Antibody substitutions against a SUI1 family protein

How does an antibody grip a surface where charged lysines, nonpolar side chains and exposed backbone lie side by side? Burying a polar group costs it its contact with water, so an interface has to offer something in return. That is the problem posed by this site on a translation initiation factor SUI1 family protein from Chloroflexota.

Target sequence: MSNNKTVWSSEEGDLRKKQSASHTKSLPPQQQTIYLHRETSGRNGTPVSLVKNLVLSAEDMKALAKKLKQQCGTGGTIKDGVIEIQGEHRQKIAEILMKLGYKVKIAGG

Starting antibody Fv: VH: QVQLVQSGAEVKKPGASVKVSCKAFGYTFTNHDIHWVRQAPGQGLEWVGWIAPNIGVTNYAQKFQGRVTMTRDTSISTAYMELSRLRSDDTAVYYCAREAPFSLNLEIWGQGTMVTVSS VL: DIQMTQSPSSVSASVGDRVTIACRASESVSSQVNWYQQRPGKAPQLLIYAASNLQSGVPSRFSGSGSGTDFTLTINSLQPEDFATYYCQQSFYEPWTFGGGTKLEIK

Computed backbone of the complex, before any changes:
Amino acid sequence: MSNNKTVWSSEEGDLRKKQSASHTKSLPPQQQTIYLHRETSGRNGTPVSLVKNLVLSAEDMKALAKKLKQQCGTGGTIKDGVIEIQGEHRQKIAEILMKLGYKVKIAGG
Amino acid sequence: QVQLVQSGAEVKKPGASVKVSCKAFGYTFTNHDIHWVRQAPGQGLEWVGWIAPNIGVTNYAQKFQGRVTMTRDTSISTAYMELSRLRSDDTAVYYCAREAPFSLNLEIWGQGTMVTVSS
Amino acid sequence: DIQMTQSPSSVSASVGDRVTIACRASESVSSQVNWYQQRPGKAPQLLIYAASNLQSGVPSRFSGSGSGTDFTLTINSLQPEDFATYYCQQSFYEPWTFGGGTKLEIK
Repeated sequence: MSNNKTVWSSEEGDLRKKQSASHTKSLPPQQQTIYLHRETSGRNGTPVSLVKNLVLSAEDMKALAKKLKQQCGTGGTIKDGVIEIQGEHRQKIAEILMKLGYKVKIAGG
Repeated sequence: QVQLVQSGAEVKKPGASVKVSCKAFGYTFTNHDIHWVRQAPGQGLEWVGWIAPNIGVTNYAQKFQGRVTMTRDTSISTAYMELSRLRSDDTAVYYCAREAPFSLNLEIWGQGTMVTVSS
Repeated sequence: DIQMTQSPSSVSASVGDRVTIACRASESVSSQVNWYQQRPGKAPQLLIYAASNLQSGVPSRFSGSGSGTDFTLTINSLQPEDFATYYCQQSFYEPWTFGGGTKLEIK
């Protein structure tokens, strides 16, 4: 008779992976090394500051991105676990992150 | 025990390239950045740059930008530094050094690799 | 780049003496100054990190102090094995930079 409505329903096959990813636990700042990278886009060479190697929950990542955008006075987004801040702000972002307790390194680029 | 073991001494002519290896033992290679520092004979220490082995990002001192490339092979726990277009003033001992996990310092050093550039 | 000015460039002292080595950064580096010892023919070894923290295994006769731009390394009761060159290094800004070194000669 009918299959057990459990973990493997066709409509919810990916839900456990989504929930698992969404349940990523934040590491304390003191236990993370953050790399700040610069990227340029377009013909004008418009800089974008990238905040890489974060181990944060989705909620904490959004909160951090908001803080960085507000303090740099610019726009930004989160893409594939990387916070992108418009403009060249790596030094200021480093200062903000170090005040929050992160170990921070500015990468070349 | 934790240690960094570097490749042997090299003698090169001006214009050539050199690639120095640094093999890590006794720890999880991807948890620590690897720095390269050089010392010309009778001179002080000069920072060349670092590589983050987990994600492959680098930073180089400006004077080496365009001539140095730092890479790693995580499958054999080995970092590399390649310096191109060698000149006589690149003659130095090249050290790799491991950065501390939670502080910004160089806690473990390799034995050094002498690179001599002479015509 | 942050310039690290180290003084003196050399010093001669006797066993049992107190030696102080100074290091000045061209702008504030907070407390992010490290000190290394290099014995002749050997790789450098970390002594002090973040201005004042003694690295594990380093004798307690070594100490560091300072913040901002002015830093010191002090060796109390100098021993024969302390014959070496000492380097300060800032890790607050990239590129990381070293002082020019202080050669400590015994006697």

HC and LC mark the antibody's heavy and light chains, each numbered sequentially. Every variant is compared with the parent sequence, the best design up to that point. All structures and binding effects here are predicted by computation, and none is measured.

1. Q: Does HC W50K with LC Y93H hurt or help predicted binding? A: It hurts greatly. In the parent, HC W50 lies against target Y35, K105 and A107, and LC Y93 meets target Q91. The variant cannot be placed reliably. Trading a broad ring for a positive charge beside target K105 is plausibly costly, though neither substitution is tested alone.

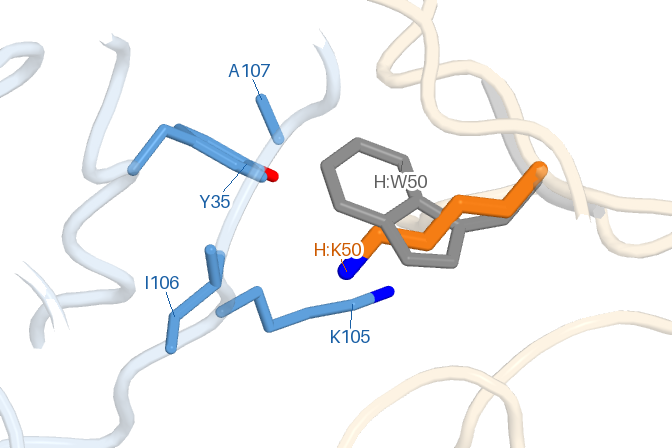
HC W50K overlaid on the parent's pose near target Y35, K105 and A107, with the old side chain gray, the new one orange and target residues blue. Each close-up shows one of several predicted models, with close polar atoms joined by dashes; some don't hold up in repeat predictions, and the text doesn't count them.

2. Q: How is modelled binding affected by HC P101I with HC L104V? A: Negatively. The backbone of HC P101 hydrogen-bonds to target K103, while HC L104 rests on target K103 and K105. The variant's contacts are uncertain. Losing proline's rigidity may loosen the loop, but the shorter valine could also matter.

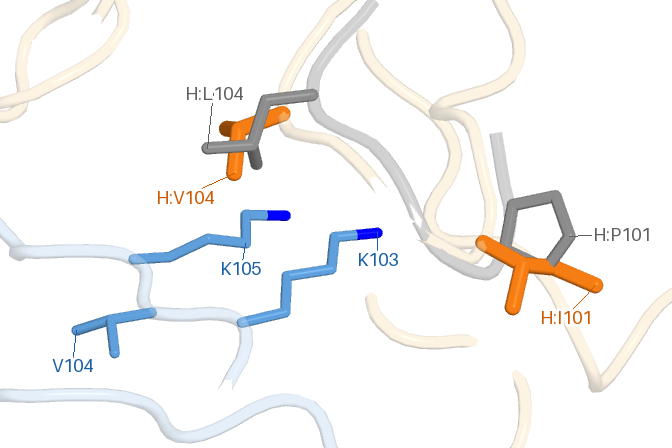
HC L104V and P101I beside target K103, V104 and K105.

3. Q: Is any binding benefit expected from HC F102V with LC Y93M? A: No benefit and no real harm, so the parent stays. HC F102 touches target Q31, whereas valine only grazes target K103. At LC 93, tyrosine's contact with target Q91 gives way to methionine's with target I106 and G108. Either both rings are dispensable or the effects cancel.

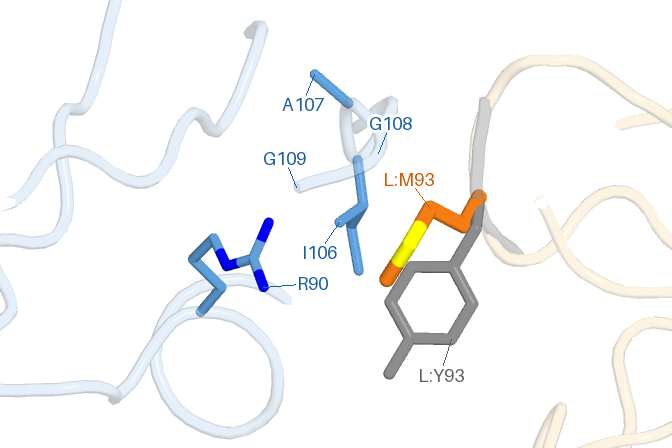
LC Y93M near target I106, A107 and G108, with the parent overlaid on the new pose.

4. Q: Is HC E99Q with HC S103E neutral for predicted binding? A: No, it is strongly detrimental. HC E99 forms salt bridges with target K103 and K105, and the HC S103 backbone hydrogen-bonds to target K103. No dependable pose emerges for the variant. Glutamine cannot keep those charge pairs, and an acid further along the loop apparently does not compensate.

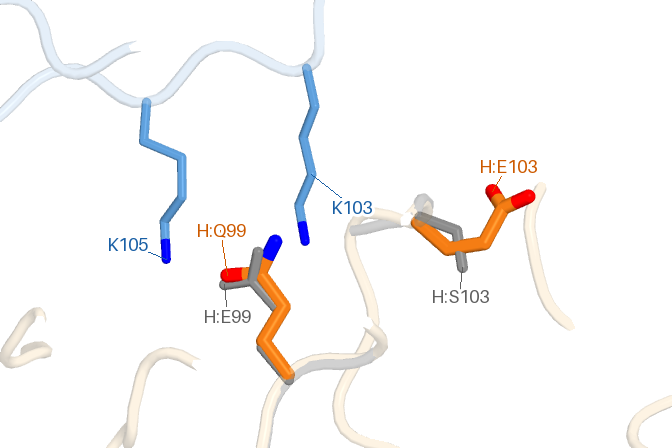
HC E99Q and S103E overlaid on the parent's pose beside target K103 and K105.

5. Q: Does HC A52Y with HC L104W help or hurt modelled binding? A: It hurts badly. HC A52 sits against target Y35, and HC L104 against target K103 and K105. Large rings at these positions may crowd the interface, although the variant gives no trustworthy structure to confirm it.

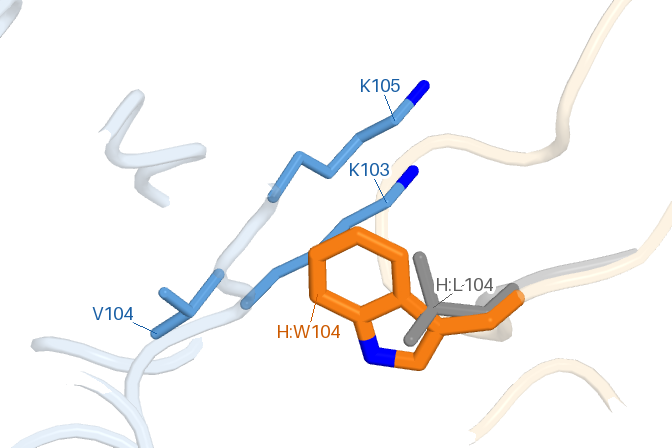
HC L104W overlaid on the parent's pose near target K103, V104 and K105.

6. Q: How does HC D33Y affect computed binding? A: Very negatively. HC D33 makes a salt bridge with target K105 and a hydrogen bond to target Y35, nestling against both. With tyrosine, the antibody's placement becomes uncertain. This single substitution suggests that the position needs aspartate's charge, its small size or both.

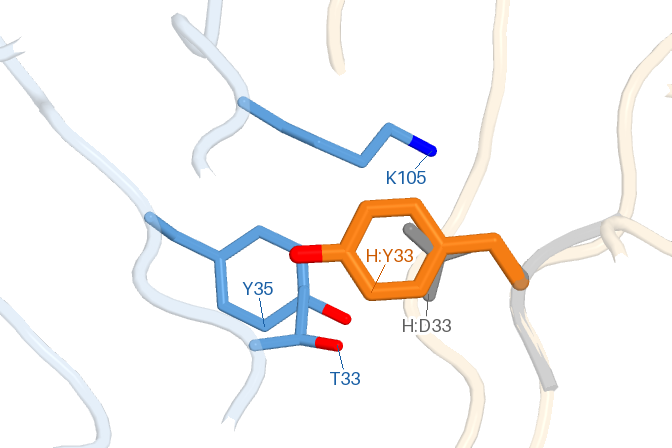
HC D33Y overlaid on the parent's pose near target T33, Y35 and K105.

7. Q: Any binding benefit from HC L104T with LC Y93I? A: Yes, a predicted benefit, and this becomes the parent sequence. The antibody adopts a different pose. HC T104 keeps leucine's contact with target K103 but not K105, while LC I93 keeps target Q91 and adds I106. Pairing two isoleucines may bury nonpolar surface well, but the credit cannot be divided between the substitutions.

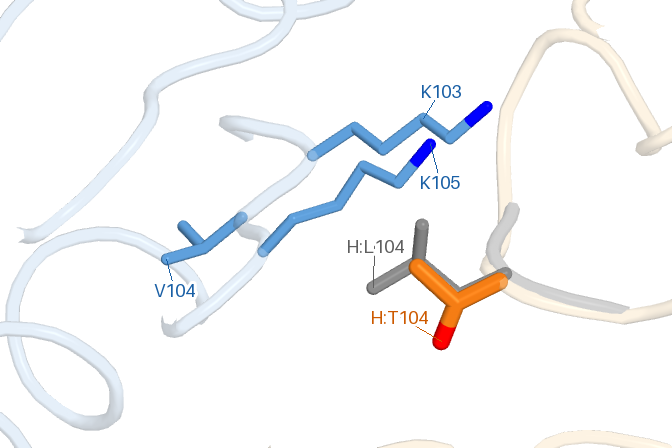
HC L104T near target K103, V104 and K105, with the previous parent overlaid on the new pose.

8. Q: Is HC F102Q neutral as far as predicted binding goes? A: Yes, about neutral, and it is not kept. Phenylalanine now rests on target Q30, whereas glutamine only brushes target Q30 and K103. As the pose shifts, HC D33 gains a hydrogen bond to target Y35, LC E94 meets target I106 and A107, and HC W50 leaves target W8. These changes may offset one another.

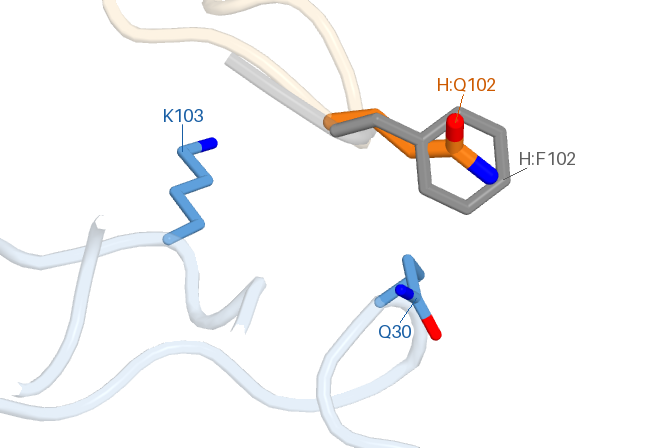
HC F102Q beside target Q30 and K103.

9. Q: Does HC N59R hurt or help predicted binding? A: It helps greatly and joins the parent sequence. Asparagine touches target W8, whereas arginine lies against target A107, which LC E94 also reaches. Arginine's long chain may suit this small nonpolar residue. However, HC W50 leaves target W8, LC I93 leaves target Q91, and LC E94 loses a backbone hydrogen bond with target G108, so the contacts do not readily explain so large a gain.

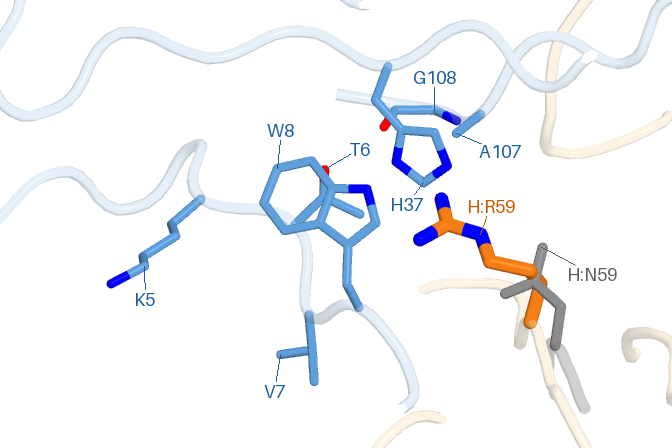
HC N59R with nearby target residues including W8, H37, A107 and G108.

10. Q: How is modelled binding affected by HC I55S with HC F102Q? A: Positively, and both are carried forward. Neither residue at HC 55 holds a lasting contact with the target, and both residues at HC 102 merely skim target Q30 and K103. The pose shifts, but these contacts leave the gain unexplained. HC F102Q alone is neutral in variant 8, which hints at a role for serine, though the parent there differs.

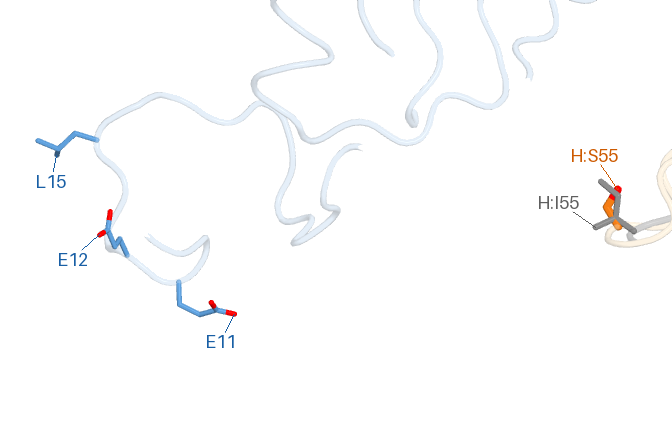
HC I55S with target E11, E12 and L15.

11. Q: Any predicted binding benefit from HC R59Q with LC I93P? A: None, the pair is a serious liability. HC 59 trades contact with target A107 for a hydrogen bond to the target I106 backbone. LC I93 lies against target Q91 and I106, whereas proline hardly reaches Q91. In the shifted pose, HC D33 and W50 gain contacts, but LC F92 leaves target Q91 and I106, and LC E94 loses its backbone bond to target I106. Proline may distort this loop, though losing arginine could also contribute.

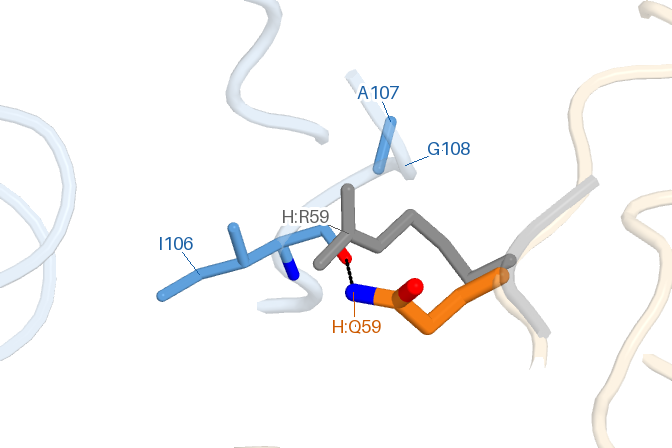
HC R59Q near target I106, A107 and G108, with the parent overlaid on the new pose.

12. Q: Is LC S30D with LC I93F neutral for computed binding? A: No, it is highly detrimental. LC S30 touches target E95, and LC I93 touches target Q91 and I106. The variant has no reliable placement. Repulsion between aspartate and target E95 is one plausible cause, and a poorly fitting ring at LC 93 is another.

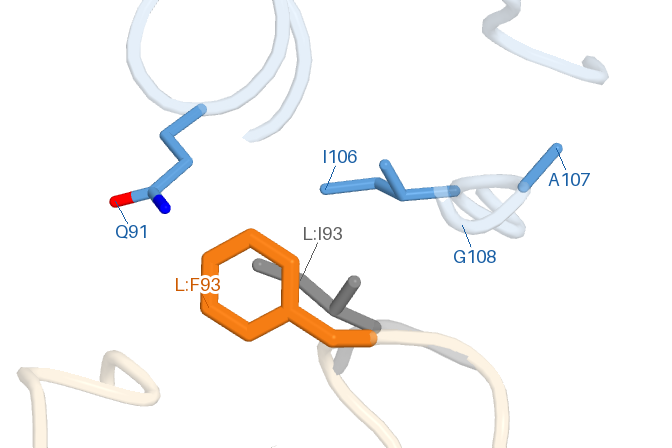
LC I93F overlaid on the parent's pose near target Q91, I106, A107 and G108.

13. Q: Does LC E94K help or hurt predicted binding? A: It hurts severely. Glutamate pairs backbone to backbone with target I106 and touches target A107. With lysine, the antibody sits differently, and that backbone bonds to target Q70 instead. A positive charge may be unwelcome near this lysine-bearing strand.

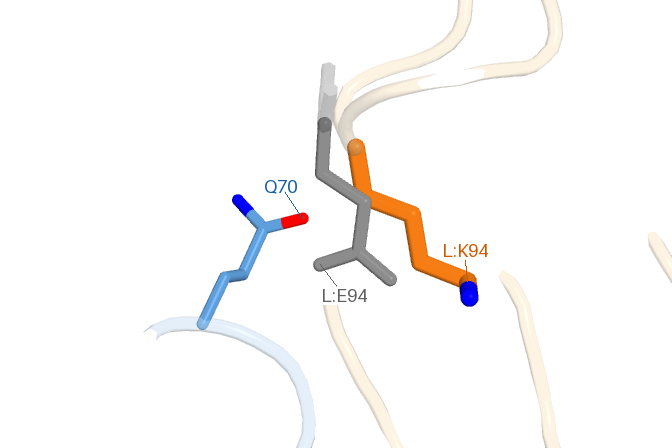
LC E94K near target Q70, with the parent overlaid on the new pose.

14. Q: How is binding expected to respond to HC Q102Y with LC E94Y? A: Very negatively. HC Q102 has only glancing contact with target Q30 and K103, while LC E94 engages target I106 and A107. The new contacts cannot be assigned with confidence. The light chain substitution is the likelier cause, since HC 102 tolerates several other residues, but it is not isolated here.

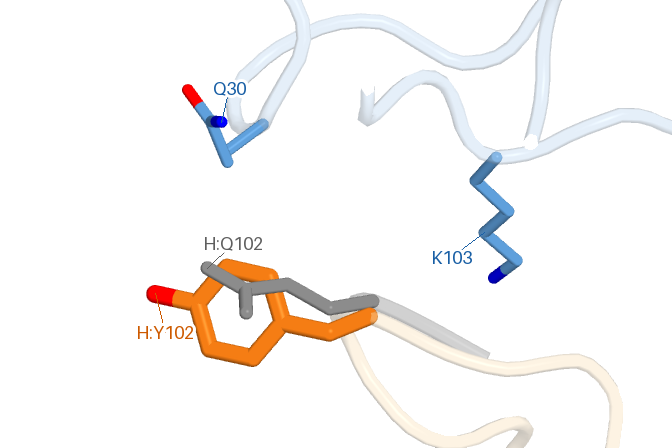
HC Q102Y overlaid on the parent's pose near target Q30 and K103.

15. Q: Any binding benefit from LC E94W? A: None, it is a large predicted liability. Tryptophan keeps the backbone bond to target I106, adds one to target G108, and spreads over target Y35, K105, I106 and A107. The pose shifts, LC E27 bonds to target Q91, and HC E99 loses its packing against target K105. The added contacts do not explain the result. The missing negative charge, shared with variants 13 and 14, might, as might the extra size.

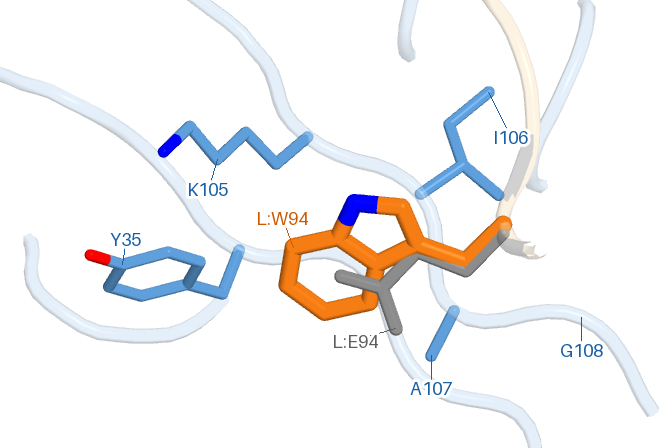
LC E94W beside target Y35, K105, I106, A107 and G108.

16. Q: Is HC A100K neutral for modelled binding? A: Yes, roughly neutral, so the parent stays. Both residues hydrogen-bond to target K103 through the backbone, which probably makes the side chain less important. With a shift in pose, LC E94 gains a backbone bond to target G108, while HC E99 packs against target K105 no longer.

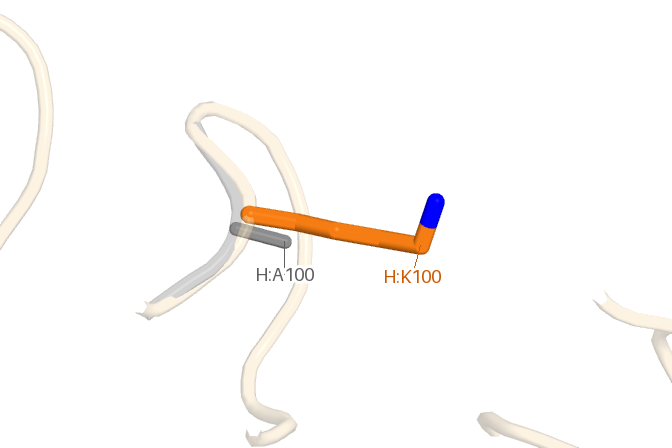
HC A100K, with no target residue close enough to be drawn.

The best design is variant 10, carrying HC I55S, N59R, F102Q and L104T with LC Y93I. It is predicted to bind far better than the starting antibody, and its interface is modelled with confidence.

Final sequence: VH: QVQLVQSGAEVKKPGASVKVSCKAFGYTFTNHDIHWVRQAPGQGLEWVGWIAPNSGVTRYAQKFQGRVTMTRDTSISTAYMELSRLRSDDTAVYYCAREAPQSTNLEIWGQGTMVTVSS VL: DIQMTQSPSSVSASVGDRVTIACRASESVSSQVNWYQQRPGKAPQLLIYAASNLQSGVPSRFSGSGSGTDFTLTINSLQPEDFATYYCQQSFIEPWTFGGGTKLEIK

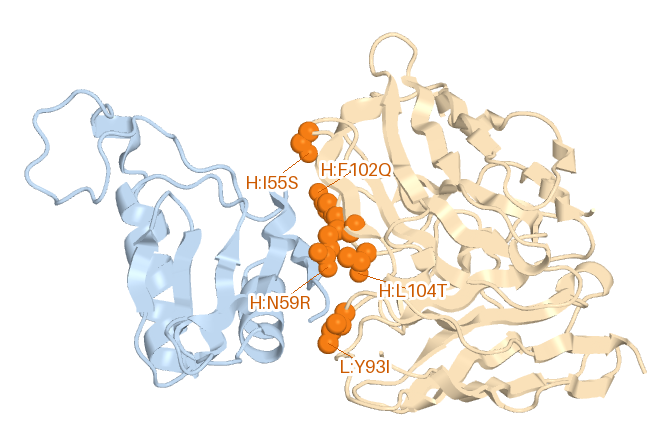
The final complex, with the target pale blue, the antibody pale orange and side chains that differ from the start as orange spheres.

The predictions favor acids facing the target's lysines: HC D33 at target K105, and HC E99 at target K103 and K105. Around them, they favor the HC W50 ring over target Y35, a long arginine at HC 59 against target A107, and a compact threonine at HC 104. LC F92 and I93 supply nonpolar cover for target I106, while LC E94 pairs with its backbone and outperforms every replacement tried. Single substitutions support HC D33, HC R59 and LC E94 directly, whereas the other preferences rest on paired changes or contacts alone. HC 100 and 102 appear more tolerant.

The predictions argue against removing those acids and, less certainly, against large rings at HC 52 and 104, lysine at HC 50, an acid facing target E95, or proline or phenylalanine at LC 93.